# Nanobody mutations at the surface of a WYL domain-containing protein

The target was a WYL domain-containing protein from Alphaproteobacteria.

Target sequence: MSSTYELIARAIIERQQVLCFYQGHPRAICPAILGHTNGQEYTLAFQFAGGSSKGLPPEGEWKCFKLAEMSNVELRIGEWHEGSSHRERQQCVKVVDLDVNPFSPYEPRRRVQSKSRSVRPKP

Starting nanobody, with both chains numbered sequentially rather than by an antibody scheme: QVQLVESGGGLVQAGGSLRLSCAASRYISNVYAMAWFRRAPGKEREFVAAIFPSNDNTYYADSVKGRFTISRDHAKNTVSLQMNSLRPEDTAVYYCAIIAVTDTGNSVGLKTYWGQGTRVTVSA

Modelled complex:
């Protein structure tokens, strides 16, 4: 597992914001799902600030990040953005290791410590 | 308001070298990244190189790796790009960018300050 993988896993467990540089754009994201697709590390994350090649909508956007392409990953304590629902089966992470949702429909392979896994609905 | 000013552009023959520099008119706090982008005629702006002040790690576009070196002056918010083994396809306007974290309480923001650009022309 890469050092980036360990940082993203920690961000999911602790519900921390992540700053990174990805495909030429600075990004602020809240990772929700971490795992593997075709042997490569991926995370499904909600991007709430920064840029992208087509521009980021004001409300933010769910995006698929290949960990090997993430540069200078930094964790931040701050408001955790749940984003819109992603209850439909996501295609980004085929083998799910971690999910911020303790009732994940994807049967994550790693057990998250129970005291740090709660995802609370926002009012 | 903050202005970034690039310098060091010009006309050079293929195989030659140039050094670009960029300075901010005022101090910028909470800098996450310093970067160079370029725009060739008729093309979209593309990433060239970045340096991260927290650890001085550097990243390069594949097209320039091994030929270009990004660096910064730790005492000043200045960033430089040493361009060696220049090719005609490196001809572009080069833009300095500084990416800063803005904390608005509800969310973190990212603000990119852009320079006006400096022209680099590489003749065959």

All structures and binding changes were predicted computationally, and none was confirmed by measurement.

## CDR1 and CDR2 around target Asn72 and Glu74

S54R replaced a CDR2 serine that hydrogen-bonded to target Glu74. Under this mutation, predicted binding was worse. No reliable model of the complex emerged; although arginine complements glutamate in charge, it may have been too long for this spot.

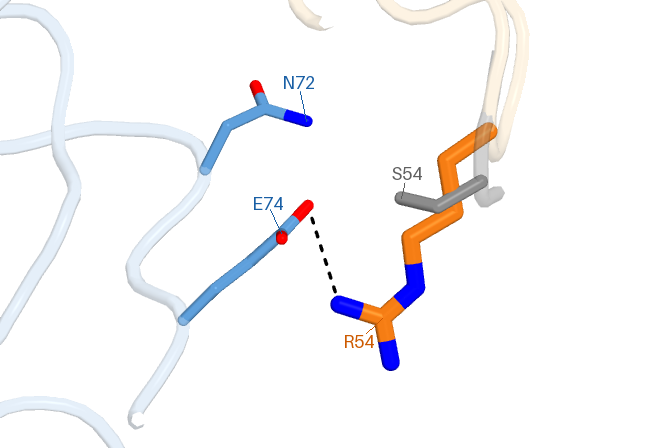
S54R near target Asn72 and Glu74, with the old side chain gray, the new one orange and target residues blue. Here and below, any dashes link polar atoms that lie close in one sampled model; the text counts only contacts that most of the models share.

Y32P and D103N came together. In CDR1, Tyr32 lay against target Leu19, Cys20 and Glu74 and hydrogen-bonded to the target backbone at Cys20, Phe21 and Asn72, while CDR3's Asp103 formed a salt bridge with target Arg76. The pair probably left the binder binding less tightly, by prediction. Its placement was uncertain, but losing either the hydroxyl or the charge could have been responsible.

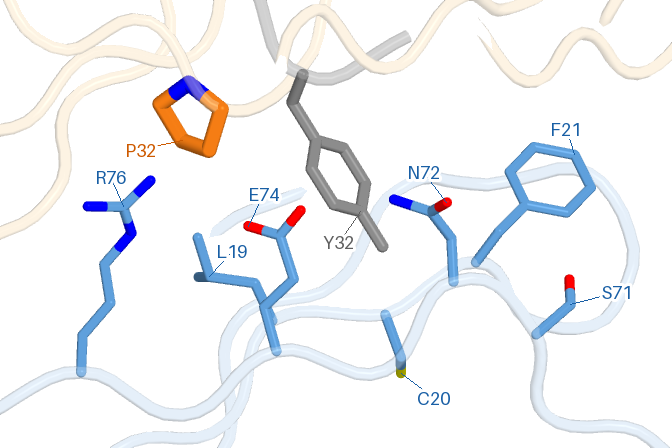
Y32P among target residues including Leu19, Cys20 and Asn72.

Y32M changed the same tyrosine, alongside N55Q at a CDR2 asparagine that hydrogen-bonded to target Asn72. The binder bearing both was predicted to underperform the parent sequence. It could not be positioned dependably, perhaps because methionine lacks tyrosine's hydroxyl or because glutamine holds its amide farther out.

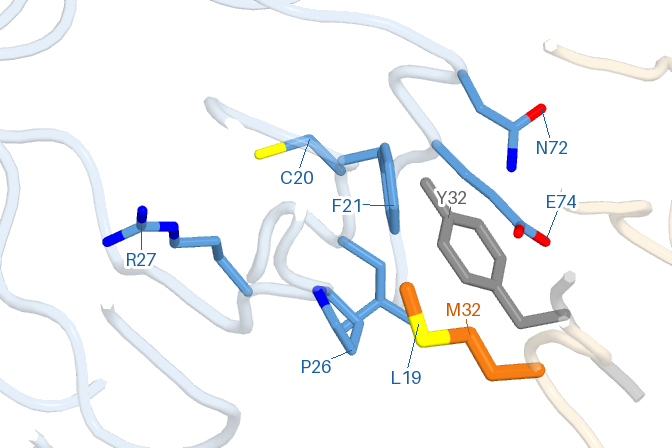
Y32M with its target surroundings, including Cys20, Phe21 and Asn72.

## CDR3 near target Ala49 and Pro26

G109L replaced a CDR3 glycine that grazed target Ala49. Computed affinity decreased relative to the parent sequence. With no trustworthy structure, crowding by the added side chain was only a possible explanation.

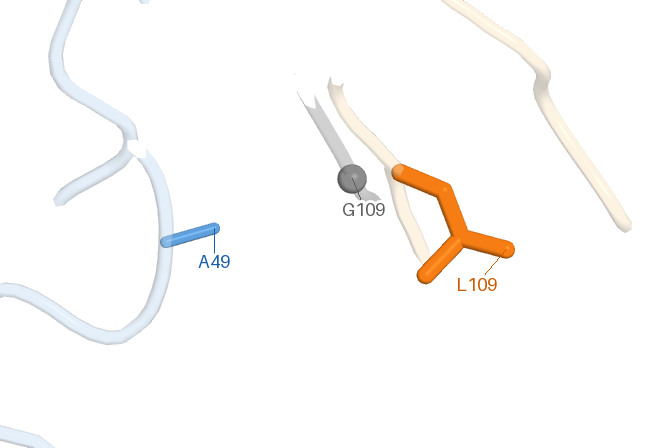
G109L beside target Ala49.

I99Y changed a CDR3 isoleucine resting on target Pro26. Carrying it, the binder was greatly improved in predicted binding, and this variant became the parent sequence. Tyr99 still met Pro26, now joined by binder Tyr32 and Ala33. Framework Phe37 reached target His25, while binder Leu110 lost target Gly50. Aromatic rings stack well against proline, which likely helped seat the surrounding residues.

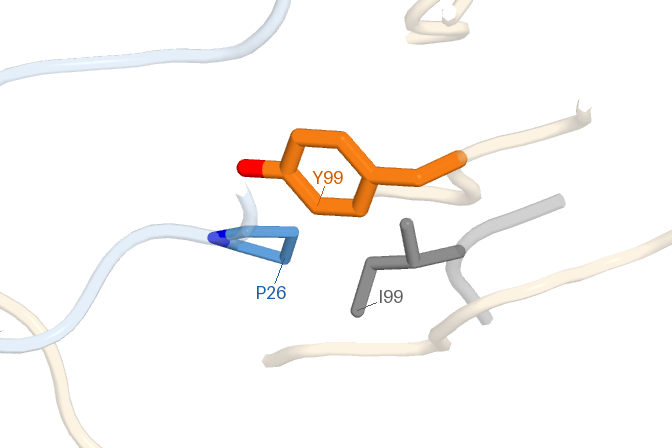
I99Y against target Pro26.

## The surface around target Phe21 and Pro26

The next variant combined F52Y, Y59F and Y99R. Binder Phe52 and Tyr59 both contacted target Phe21 and Asn72, with Tyr59 also touching target Ser71 and hydrogen-bonding to Asn72; binder Tyr99 covered target Pro26. Under these mutations, modelled binding was far worse. The binding geometry was unresolved, and the effects of changing CDR2's hydroxyls could not be separated from putting a charge against proline.

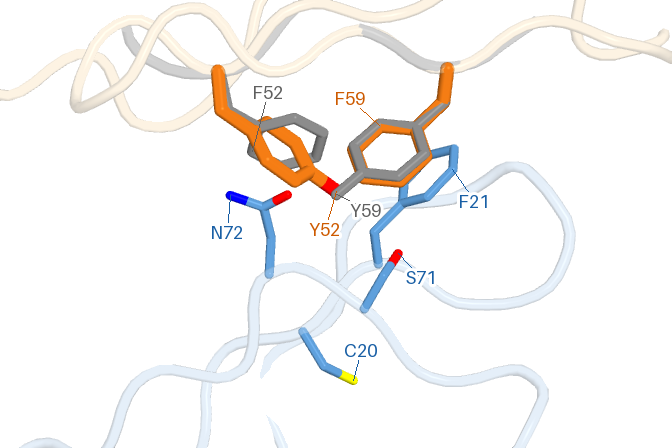
Y59F and F52Y laid onto the earlier design's pose, near target Cys20, Phe21, Ser71 and Asn72.

Y32L and F52W altered the binder's backbone-binding tyrosine and its ring against target Phe21 and Asn72. Together they were expected to leave it binding far less tightly. No convincing complex formed in the model. Leucine's missing hydroxyl and tryptophan's bulk were both plausible causes.

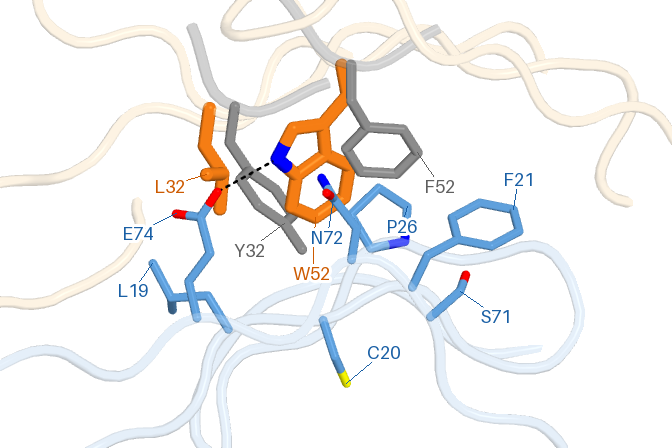
Y32L and F52W near target residues including Cys20, Phe21 and Asn72.

Y99L changed only the binder's tyrosine over target Pro26. The binder bearing it fell far short of the parent sequence in predicted binding. Its contacts could not be assigned, but the result suggested that hydrophobicity alone did not replace the ring.

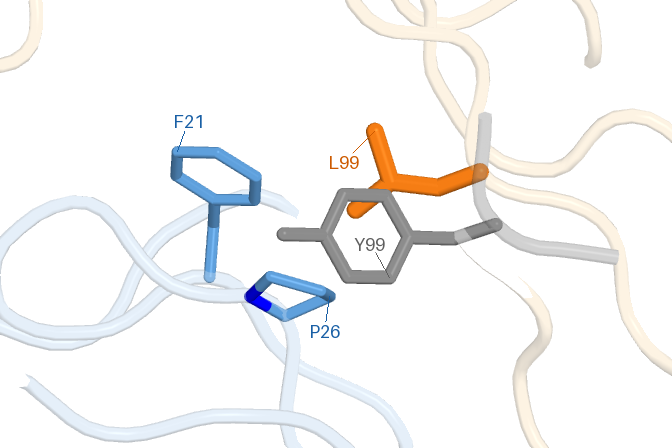
Y99L near target Phe21 and Pro26.

Y99I restored the original residue at target Pro26, together with N106G and S107D in CDR3. Binder Asn106 had shared a backbone-to-backbone hydrogen bond with target Glu79, which binder Ser107 only brushed. Predicted affinity decreased sharply. Ile99 kept Pro26, but binder Tyr32 and Ala33 lost it, and binder Phe37 left target His25. Gly106 made only glancing contact, and Asp107 sat near the like-charged Glu79. Undoing the packing gained with tyrosine likely mattered, and repulsion may have contributed.

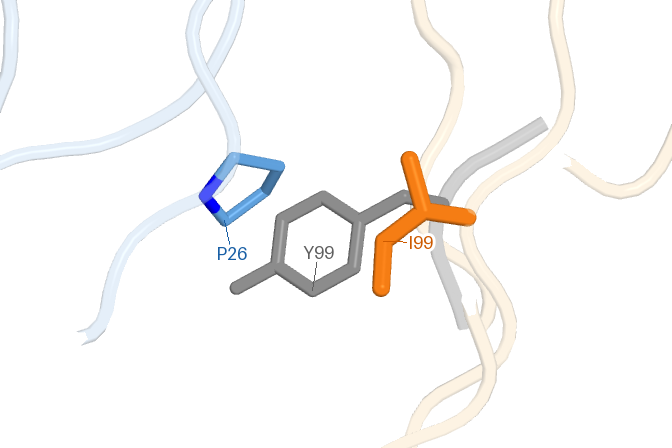
Y99I against target Pro26.

Y99M exchanged the same Pro26-facing tyrosine for methionine. Carrying it, the binder was severely impaired in computed binding. It had no well-defined placement, and a flexible chain apparently could not stand in for a flat aromatic face either.

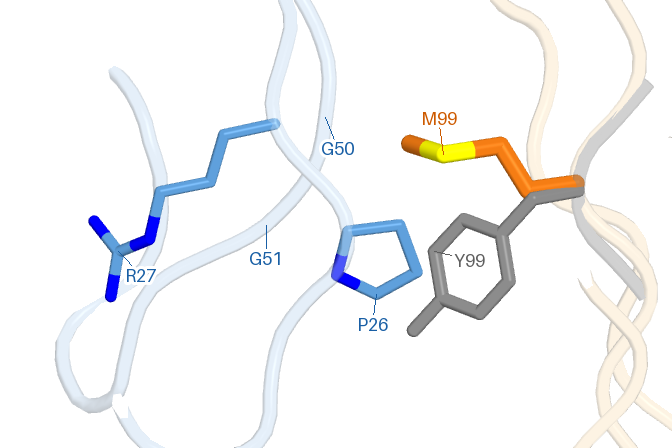
Y99M near target Pro26, Arg27, Gly50 and Gly51.

Y32F, A33G and N106S changed, respectively, the tyrosine bonded to the backbone of target Cys20 and Asn72, the CDR1 alanine on target Pro26, and the asparagine paired with target Glu79. Under these mutations, predicted binding was worse.

The binder shifted. Its Phe32 lay against target Leu19, Pro26, Arg27, Ala28 and Ala49 without the backbone bonds, its Gly33 scarcely reached Pro26, and its Ser106 had no lasting contact. Binder Phe52 gained target Cys20 and Pro26, binder Asn57 replaced Tyr59 in bonding to target Asn72, and binder Leu110 lost Pro26 and Arg27. The Tyr32 hydroxyl may have held the binder in register, though no variant isolated it.

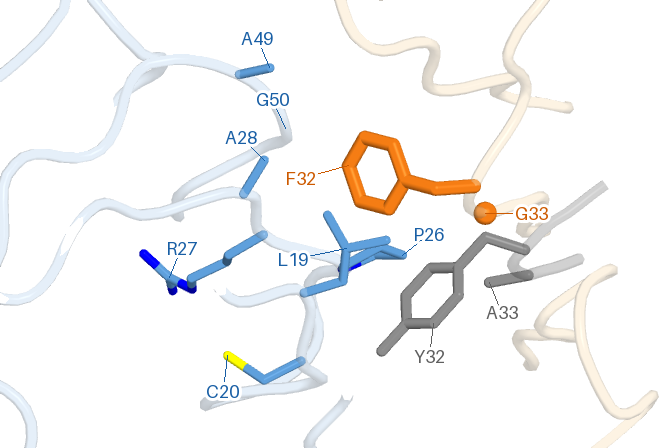
Y32F and A33G among target residues including Leu19, Pro26, Arg27 and Ala28.

L110V shortened a CDR3 leucine lying against target Pro26 and Arg27. It probably left the binder binding far less tightly, according to the prediction. No dependable arrangement was found; the shorter, beta-branched valine may have lacked the reach.

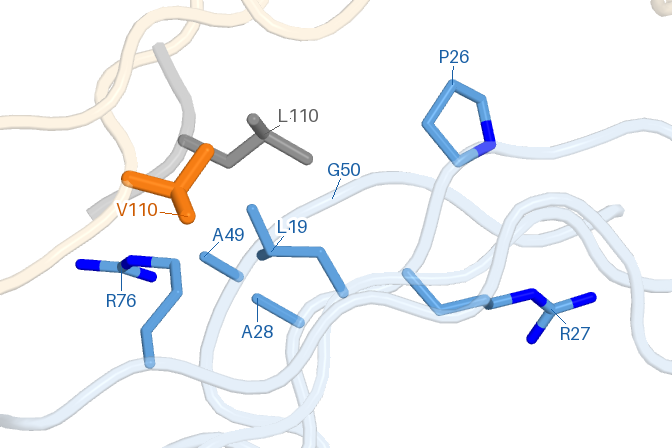
L110V near target residues including Leu19, Pro26 and Arg27.

F52T replaced the CDR2 ring contacting target Phe21 and Asn72. The binder bearing it underperformed the parent sequence by a wide predicted margin. The model was too uncertain to show contacts, but small, polar threonine presumably could not supply the aromatic packing.

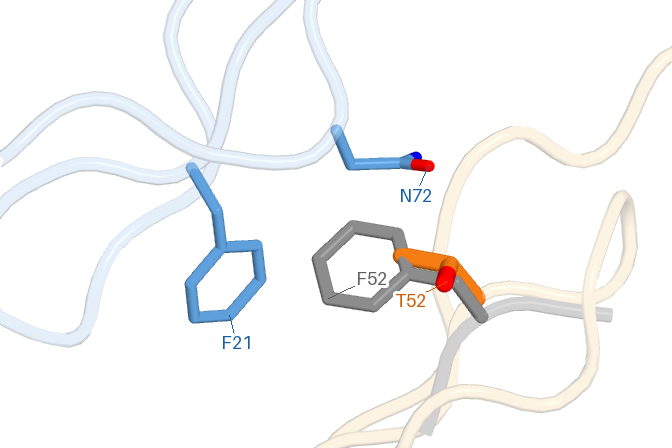
F52T beside target Phe21 and Asn72.

## Loop positions around the rim

A33Y, N57R and V108L spanned the three CDRs. Binder Ala33 sat on target Pro26, Asn57 skimmed target Asn72, and Val108 leaned on target Gln17. Modelled affinity decreased greatly. Without a credible complex, no single mutation could be blamed, although each added bulk that might not have fitted.

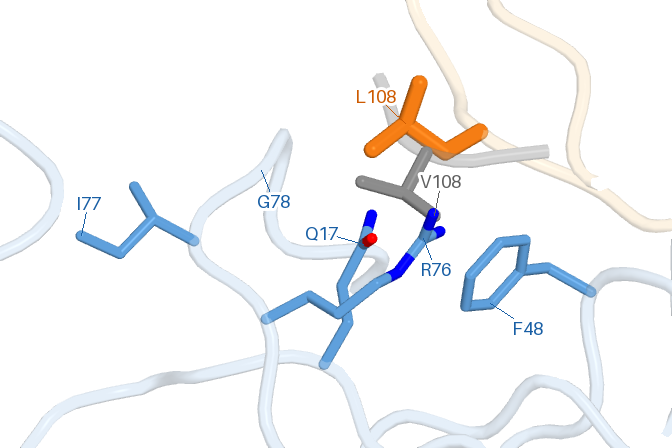
V108L near target residues including Gln17, Phe48 and Arg76.

V101F enlarged a CDR3 valine that just reached target Leu19. Carrying it, the binder was heavily impaired in predicted binding. Phe101 packed against target Leu19 and Arg76, and binder Asn57 and Ser107 gained hydrogen bonds to target Asn72 and Glu79, respectively. However, binder Tyr32 lost its packing against target Cys20, Tyr59 its bond to target Asn72, and Leu110 its contact with target Arg27. The new ring seemingly displaced more valuable interactions than it created.

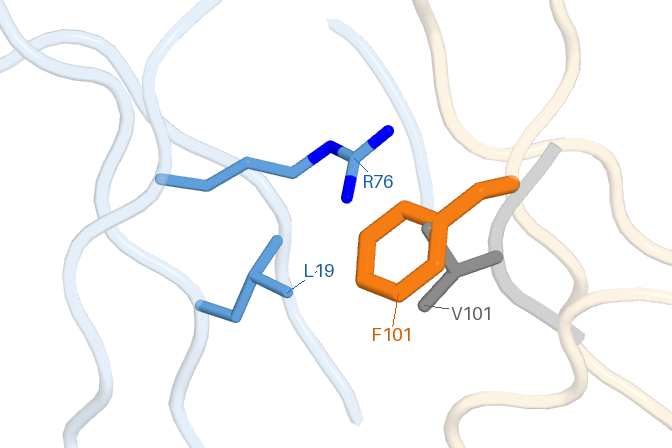
V101F against target Leu19 and Arg76.

V31I changed a CDR1 valine with no persistent target contact, and S107D the serine that brushed target Glu79. Under this pair, predicted binding was better, and both entered the parent sequence. Neither new residue held a contact, and binder Asn106 lost its backbone bond to Glu79, so the contacts did not explain the gain.

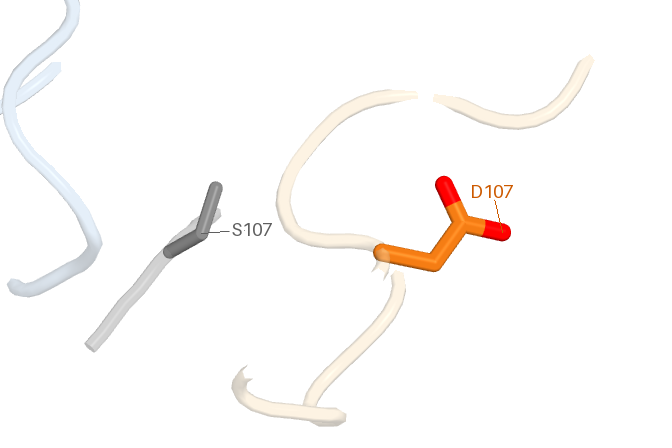
S107D with the old binder laid onto the new pose and no target residue close enough to draw.

N30D in CDR1 and T104R in CDR3 changed residues without stable target contacts, while the accompanying V108G removed a valine by then only grazing target Gln17, Phe48, Arg76 and Glu79. The trio was expected to leave the binder binding more tightly, and was carried forward. Asp30 and Arg104 found no steady target partner, Gly108 lightly touched target Phe48 and His81, and binder Leu110 lost target Pro26. Again, the contacts offered no clear reason.

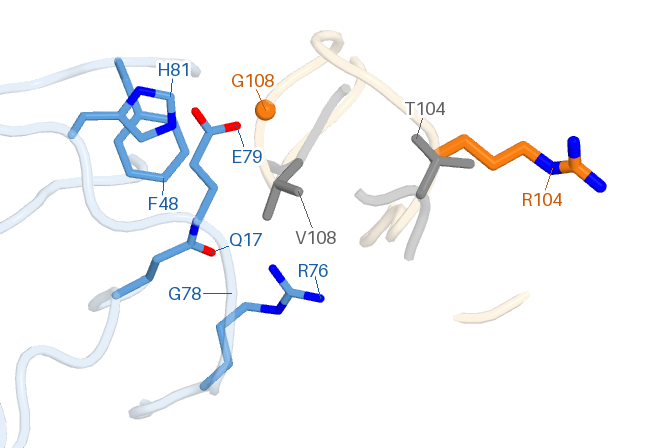
V108G and T104R with target residues including Phe48, Arg76 and His81.

## The tyrosines facing target Cys20 and Pro26

Y32T and Y99S replaced the binder tyrosines on target Pro26, the former also bonded to the target backbone at Cys20 and Asn72. The binder bearing both was predicted to underperform the parent sequence greatly. It could not be placed reliably. Both replacements kept a hydroxyl, but likely lacked the rings' reach and packing surface.

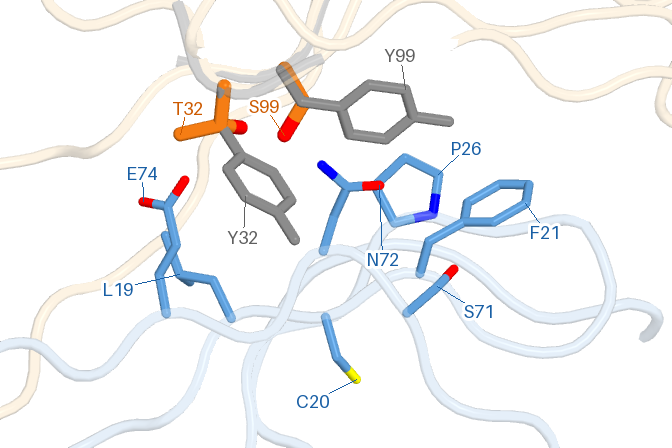
Y32T and Y99S laid onto the earlier design's pose, near target residues including Cys20, Pro26 and Asn72.

## The interface as a whole

The best design carried N30D, V31I, I99Y, T104R, S107D and V108G, and was predicted to bind far better than the starting nanobody.

Final sequence: QVQLVESGGGLVQAGGSLRLSCAASRYISDIYAMAWFRRAPGKEREFVAAIFPSNDNTYYADSVKGRFTISRDHAKNTVSLQMNSLRPEDTAVYYCAIYAVTDRGNDGGLKTYWGQGTRVTVSA

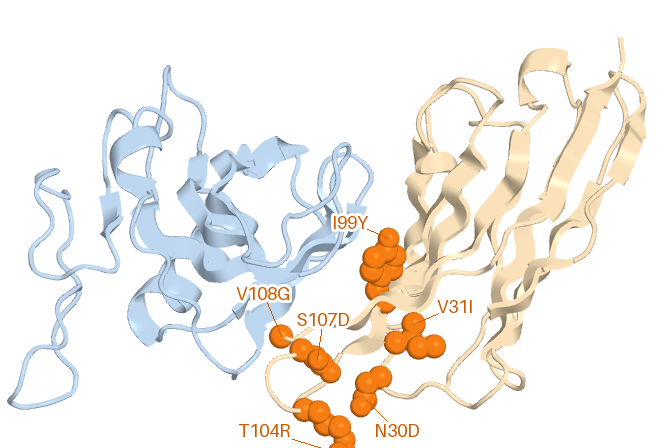
The final complex, with the target pale blue, the binder pale orange and side chains differing from the start as orange spheres.

The predictions favored aromatic packing around target Phe21 and Pro26. Single mutations gave the clearest preferences in the binder: tyrosine at 99, phenylalanine over threonine at 52, and leucine over valine at 110. Binder Tyr32, bonded to the target backbone, also appeared important, although it was only ever changed alongside other residues.

Around that core, the favored model kept binder Phe37 on target His25 and Phe47 on target Phe21 and Gly24. Its polar links ran from binder Ser54 to target Glu74, from Asn55 and Tyr59 to target Asn72, and from Asp103 to target Arg76.

The predictions left room for change at binder positions with little target contact, namely 30, 31, 104, 107 and 108. They disfavored aliphatic chains at 99, arginine at 54, and added bulk at 101 or 109, where even a lightly touching residue was better kept small.